# Minibinder variants against a nucleotidyltransferase substrate binding protein

The target is a bacterial nucleotidyltransferase substrate binding protein of the TIGR01987 family.

Target sequence: MENLDVRWKQRFDNFKKAFAQLDKAVLQGDFNELERQGLIKSFEYTYELAWNTMRDFLIQKWNVDLMGSKDTIRLAFNLSLIDDGEVWMEMVKSRNLTSHTYNMETASFVENDIERKYHLAFKKLIARFDSEE

Starting binder: STEEWAQEIIEQLLAEAASEDAAAENRALEERLEEIVEAEGVSEEGLNVTVALVLALERFFRGEPEGEDLDDFEDNILFPLMEAFFDHAAKRRQ

The predicted pose of the binder on its target:
Amino acid sequence: MENLDVRWKQRFDNFKKAFAQLDKAVLQGDFNELERQGLIKSFEYTYELAWNTMRDFLIQKWNVDLMGSKDTIRLAFNLSLIDDGEVWMEMVKSRNLTSHTYNMETASFVENDIERKYHLAFKKLIARFDSEE
Amino acid sequence: STEEWAQEIIEQLLAEAASEDAAAENRALEERLEEIVEAEGVSEEGLNVTVALVLALERFFRGEPEGEDLDDFEDNILFPLMEAFFDHAAKRRQ
């Protein structure tokens, strides 16, 4: 009956594991071009886990039907699960850019946004979910 | 050991990438990464761990694997590769 509670917590554990690796990378900086590719892929994975954790949590708590990342982020913002909805919508754009084209300027731009904005957004969401366990 | 396990994963993923069943998708990946390697003095170890990580994550994004196999894949493949990738990057800077 309460399998939904287990689902979001299991995904949350993996989200935290993925973030821990990304967190180490942000503290180091100074990536060469090959390393930047791995960083961006790791961001894509962490982002995928993060918004699906939001989705699983919102479904469990509010009995809602959520289709994709944008709907999930909007509801999370409206319910004050997050307060940085604009940053999360920027992540949607960055995820889309990295899946369609690659070039050095795009990769460098996305890396800067990971370090300056997205890392913090993940950290805040983790803190919020830690309070829900 | 963790390093030996990570190396086995890397070797398996590189061998799978060479298979005809995955060739078209992997050709695009290989072309992208070869362009990067030509631009810099990238170590073979750094290239191999990065290619393995990208290949493993692209399987994840394609929905492979599913269910209980997904949990095992994340725990036994993705997270060890991510750790190996970021550890290699950290060592290069020192």

Every structure and effect on binding here comes from a prediction model, so each is a plausible guess rather than a measurement.

## Step 1. What does H88→A do to the starting binder?

Prediction: The modelled interface is essentially unchanged, and the starting design remains the baseline. Neither histidine nor alanine at this site in the binder's helix 4 keeps contact with the target, which probably explains the indifference.

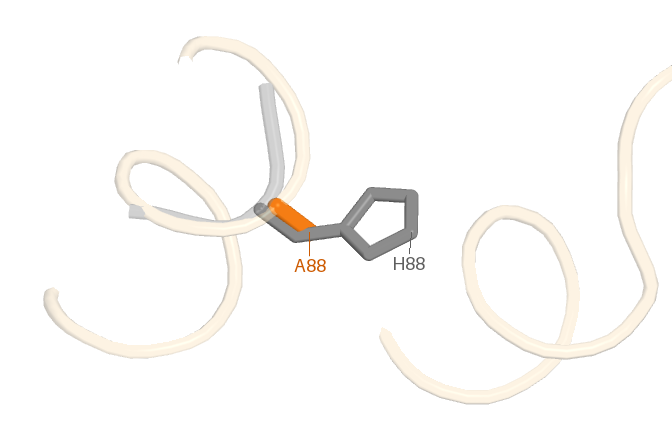
H88→A, with the old side chain gray and the new one orange; target residues, blue in close-ups, are too distant to appear. Each close-up shows one of several predicted models, with close polar atoms joined by dashes; the description keeps to bonds found in a majority of the models.

## Step 2. How does L53→Y fare?

Prediction: The modelled interface improves, and Y53 joins the baseline. In helix 3, leucine only grazes target G38 and S42, whereas tyrosine hydrogen-bonds to S42. Its longer reach and hydroxyl plausibly suit these small residues, although contacts also shift elsewhere, including a new one between binder V54 and target Y102.

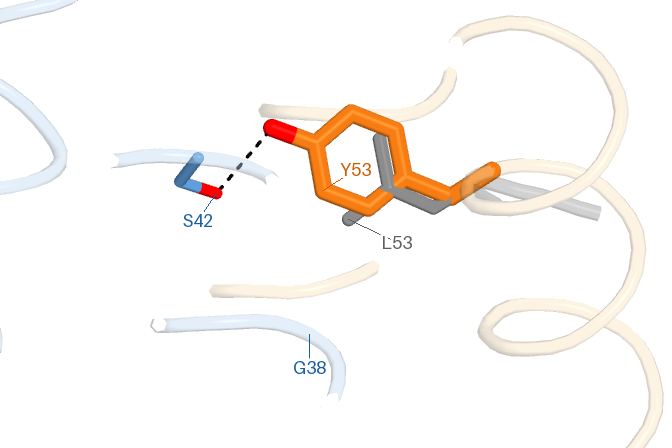
L53→Y beside target G38 and S42.

## Step 3. What happens with I36→V?

Prediction: Binding is about as likely as before, by the model, so the baseline stays. Isoleucine in helix 2 rests against target E33, L34 and Q37, while the shorter valine reaches only E33. The missing packing appears dispensable.

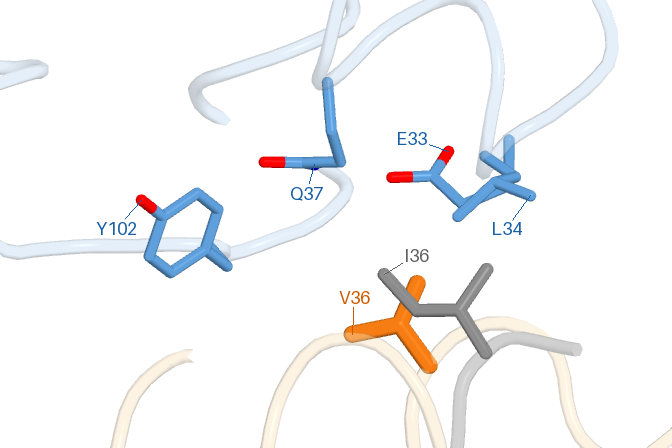
I36→V with target E33, L34, Q37 and Y102.

## Step 4. What is the effect of M82→V?

Prediction: The modelled interface deteriorates sharply, and M82 is retained. From helix 4, methionine touches target A18, Q21 and Y45; valine keeps only Q21. A short, branched side chain probably cannot fill the space that flexible methionine occupies, and valine is also less suited to a helix.

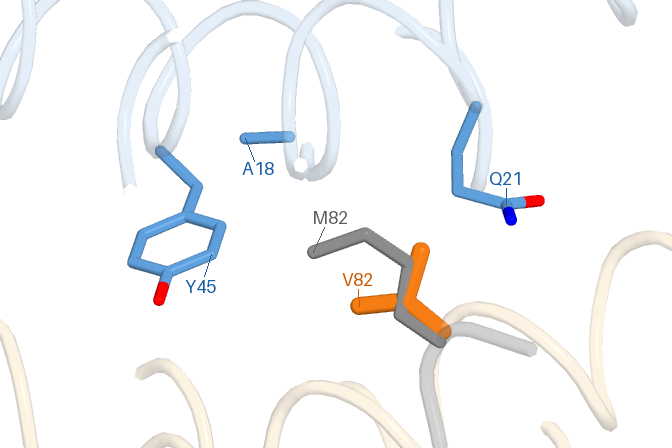
M82→V facing target A18, Q21 and Y45.

## Step 5. What follows from R32→A?

Prediction: The modelled interface holds steady, leaving the baseline as it is. Both arginine and alanine in this helix 2 position lie against target Y102, suggesting that neither arginine's length nor its charge is needed.

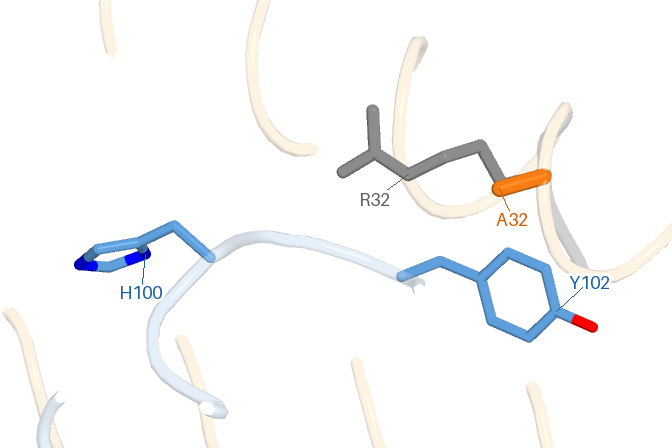
R32→A near target H100 and Y102.

## Step 6. What do I36→Y and E74→I do together?

Prediction: By the model, the pair makes binding neither more nor less likely, and it is not kept. Binder Y36 meets target E33, L34 and Q37, as isoleucine does. In helix 4, E74's hydrogen bond to target Y45 gives way to glancing contact between I74 and target N14 and Y45. That bond seems nonessential, unless the mutations offset each other.

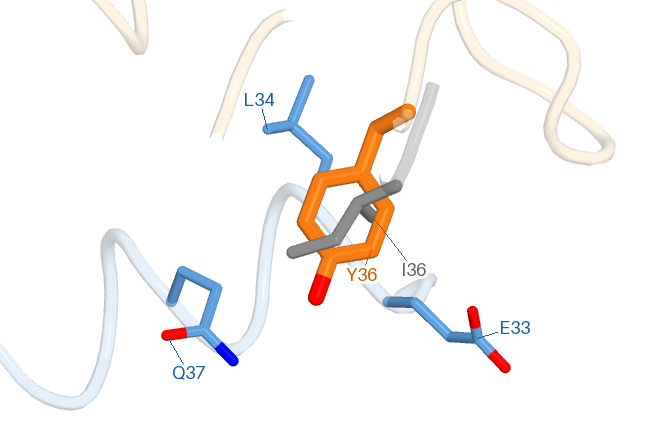
I36→Y alongside target E33, L34 and Q37.

## Step 7. How does the binder respond to E40→N?

Prediction: It is more likely to bind, by the model, and N40 is carried forward. Glutamate in helix 2 touches target N32 and E33 and hydrogen-bonds to the backbone of target E33 and L34. Asparagine merely rests on E33, while binder V42 shifts from target L34 to N32 and binder L47 picks up L34. Removing a negative charge beside the acidic E33, or this repacking, may outweigh the lost bonds.

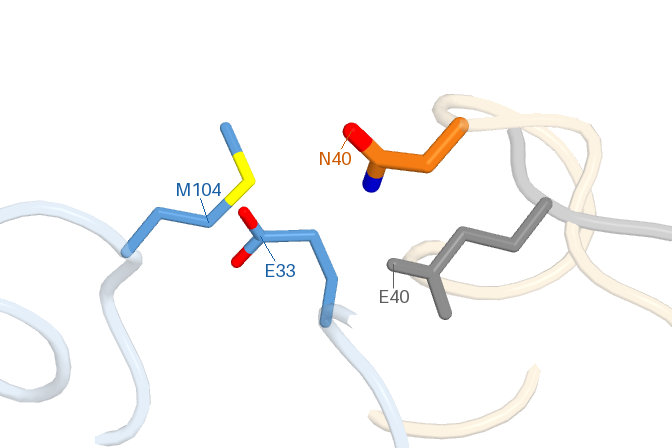
E40→N with target E33 and M104, the old binder overlaid on the new pose.

## Step 8. What comes of pairing S43→F with F79→S?

Prediction: Binding becomes far less likely in the model, and both mutations are dropped. Binder position 43, in a loop, has no lasting target contact with either side chain. F79 in helix 4 nestles against target N14, K17, A18 and Y45, all of which serine loses. Removing that ring is the likelier cause, though it is not tested alone.

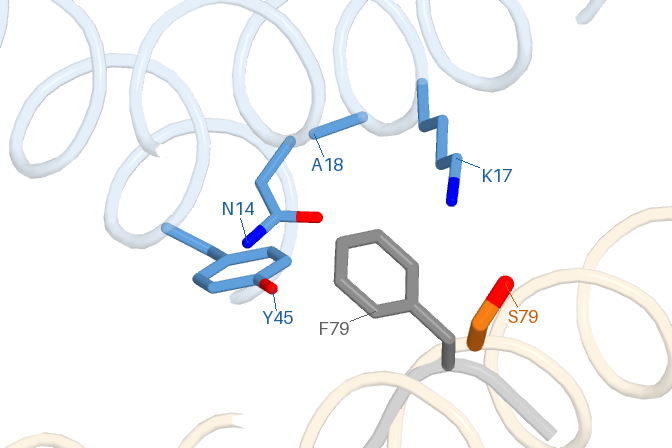
F79→S opposite target N14, K17, A18 and Y45.

## Step 9. How do L29→I and L78→I fare?

Prediction: Together they improve the modelled interface, and both enter the baseline. Binder position 29 in helix 2 still touches target Y102, and position 78 in helix 4 still touches target Y45. Elsewhere, binder E25 gains a hydrogen bond to target H100, while binder I36 and F86 reach target M104 and L39, respectively. Altered branching may adjust how the helices sit, but neither mutation can be credited separately.

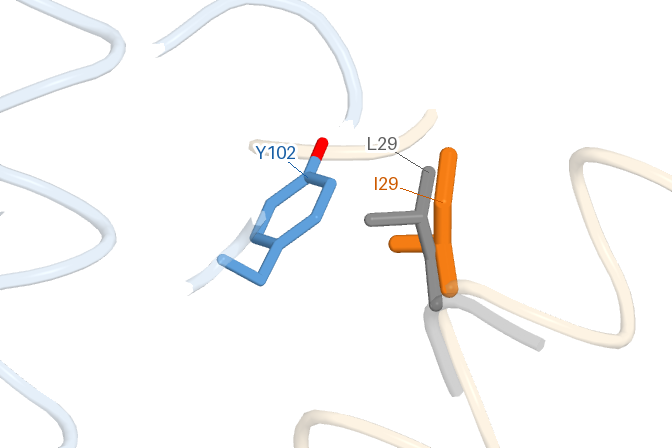
L29→I next to target Y102.

## Step 10. What happens when L57→W accompanies F86→T?

Prediction: The modelled interface deteriorates greatly, so the baseline stands. In helix 3, W57 keeps leucine's partners, target K41 and Y45. In helix 4, F86 covers target Q21, A25, L39 and S42, whereas threonine hydrogen-bonds to Q21 and leans on target K24. A small polar residue may be a poor substitute for the ring. Tryptophan's bulk could also contribute, since nearby binder F61 loses target Y45.

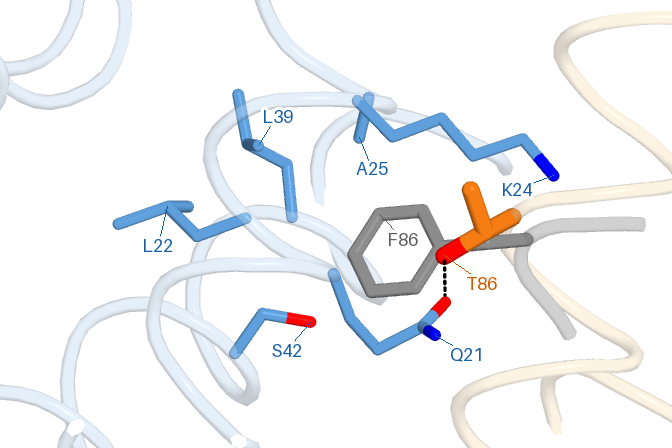
F86→T among target Q21, L22, K24, A25, L39 and S42.

## Step 11. What does V54→I do?

Prediction: The model finds binding about equally likely, and V54 stays. Valine in helix 3 contacts target K41 and Y102, and isoleucine extends this to Q37 and G38. There seems to be room for the extra carbon, but the added contact brings no evident benefit.

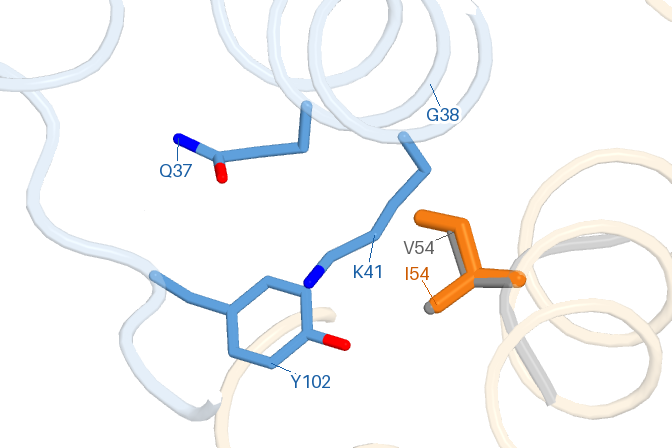
V54→I with target Q37, G38, K41 and Y102.

## Step 12. What is the effect of F61→Y plus F79→Y?

Prediction: This variant is less likely to bind, by the model, and is set aside. In helix 3, Y61 keeps phenylalanine's contacts with target E44, Y45 and E48, adds R95, and hydrogen-bonds to the backbone of K41 and Y45. Binder Y79 bonds to the backbone of target N14 but loses A18. The new bonds may not repay the cost of taking hydroxyls out of water, though either mutation could be responsible.

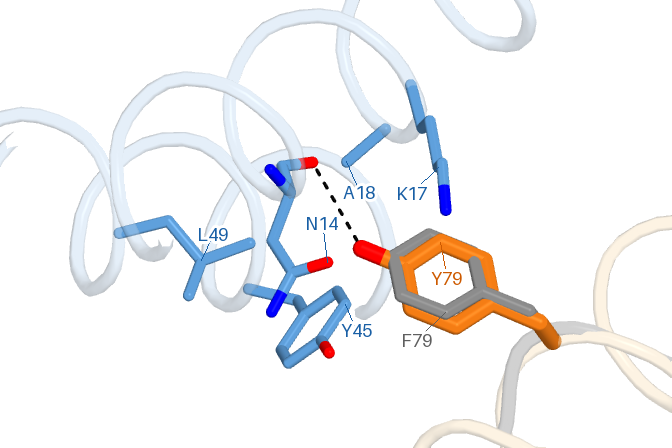
F79→Y beside target N14, K17, A18, Y45 and L49.

## Step 13. How does I78→F turn out?

Prediction: The modelled interface suffers a large deterioration, and I78 remains. Both side chains touch target Y45, but with phenylalanine the neighbouring binder F79 loses target A18. The contacts alone hardly explain so large an effect. Since leucine and isoleucine are both accommodated, the rigid ring may crowd this spot.

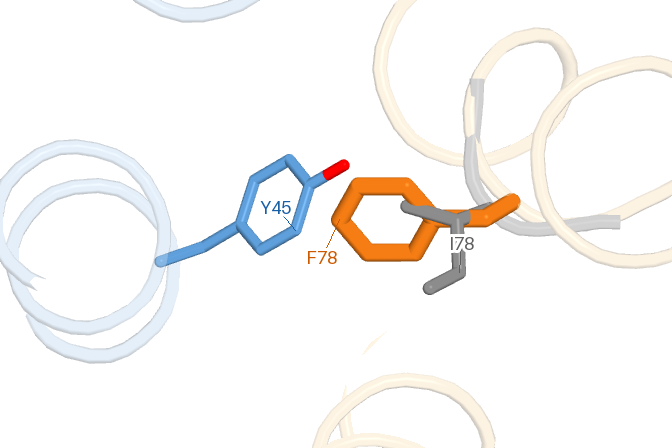
I78→F against target Y45.

## Step 14. What results from L33→E with F86→Y?

Prediction: The pair lowers the modelled likelihood of binding and is not adopted. Binder position 33 in helix 2 still meets target L34 and Q37, but now sets a charge against that leucine. Binder Y86 gains a hydrogen bond to target S42 and gives up L39. Binder E25 also loses target H100, and binder I29 loses target Y102. Added polarity at either mutated site could be the cause.

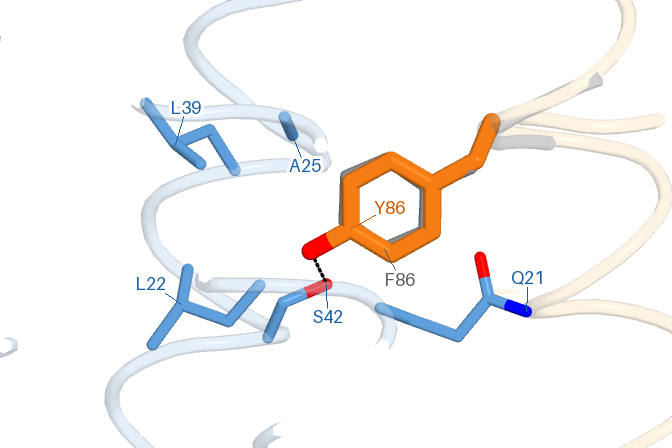
F86→Y with target Q21, L22, A25, L39 and S42.

## Step 15. What happens with E74→W?

Prediction: The design is much less likely to bind, by the model, so E74 stays. Glutamate hydrogen-bonds to target Y45; tryptophan bonds to target N14 and spreads over N14, K17 and Y45. Meanwhile, binder F79 loses target N14, A18 and Y45. Tryptophan appears to compete for F79's site, which would fit the tolerance of the smaller isoleucine in step 6.

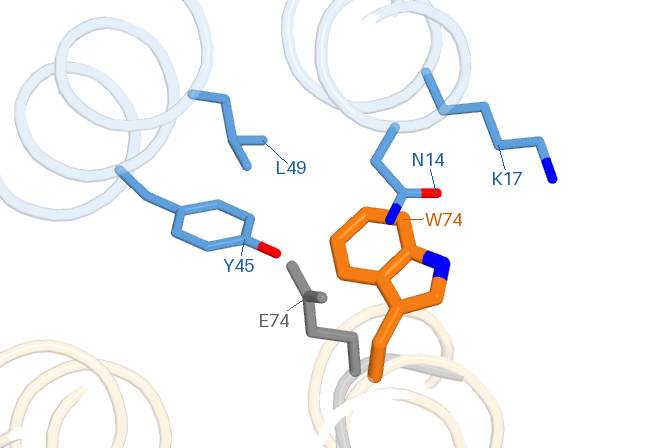
E74→W near target N14, K17, Y45 and L49.

## Step 16. What does N40→E do in the current baseline?

Prediction: The modelled interface deteriorates, and N40 is kept. Asparagine touches only target E33, while glutamate regains target N32 and the backbone hydrogen bonds to E33 and L34. However, binder I36, V42 and L47 lose target M104, N32 and L34, respectively. As in step 7, charge or the surrounding packing seems to matter more than those bonds.

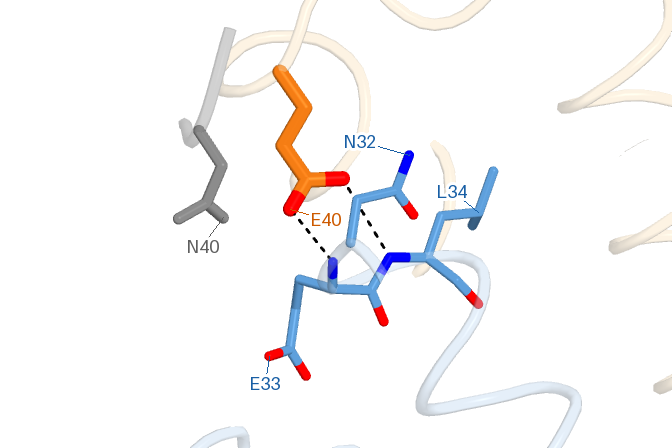
N40→E with target N32, E33 and L34, the old binder overlaid on the new pose.

## Which design comes out best?

The baseline from step 9, carrying L29→I, E40→N, L53→Y and L78→I, is the best overall. By the model, it is far more likely to bind than the start, and its interface is predicted with confidence.

Final binder: STEEWAQEIIEQLLAEAASEDAAAENRAIEERLEEIVEANGVSEEGLNVTVAYVLALERFFRGEPEGEDLDDFEDNIIFPLMEAFFDHAAKRRQ

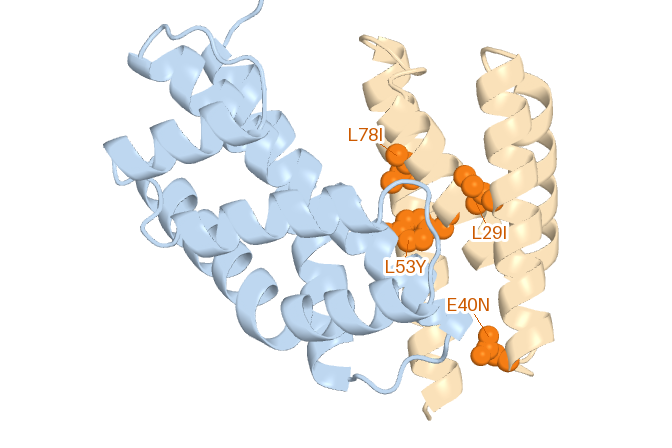
The final complex, with the target pale blue, the binder pale orange and side chains that differ from the start as orange spheres.

## What does this target want from a binder?

The predictions favor closely fitted hydrophobic side chains around target Y45, supplied by binder L57, F60, F61, I78, F79 and M82, with binder F86 covering target A25 and L39. The evidence is clearest for long, flexible methionine at 82 and an aliphatic residue at 78. Support for phenylalanine at 61, 79 and 86 comes from paired mutations.

They also favor tyrosine at binder 53, reaching target S42, and neutral asparagine at binder 40, beside target E33. Isoleucines at 29 and 78 help as a pair. Binder R92 and R93 form salt bridges with target E35 but go untested, while binder positions 32, 36, 54 and 88 tolerate the mutations tried.

The predictions argue against shrinking binder 82, placing bulky rings at 74 or 78, or using glutamate at 40. Less certainly, they disfavor small polar residues at 79 and 86, and added hydroxyls or charges at hydrophobic contacts. In these models, a new hydrogen bond is a poor trade when it disturbs existing packing.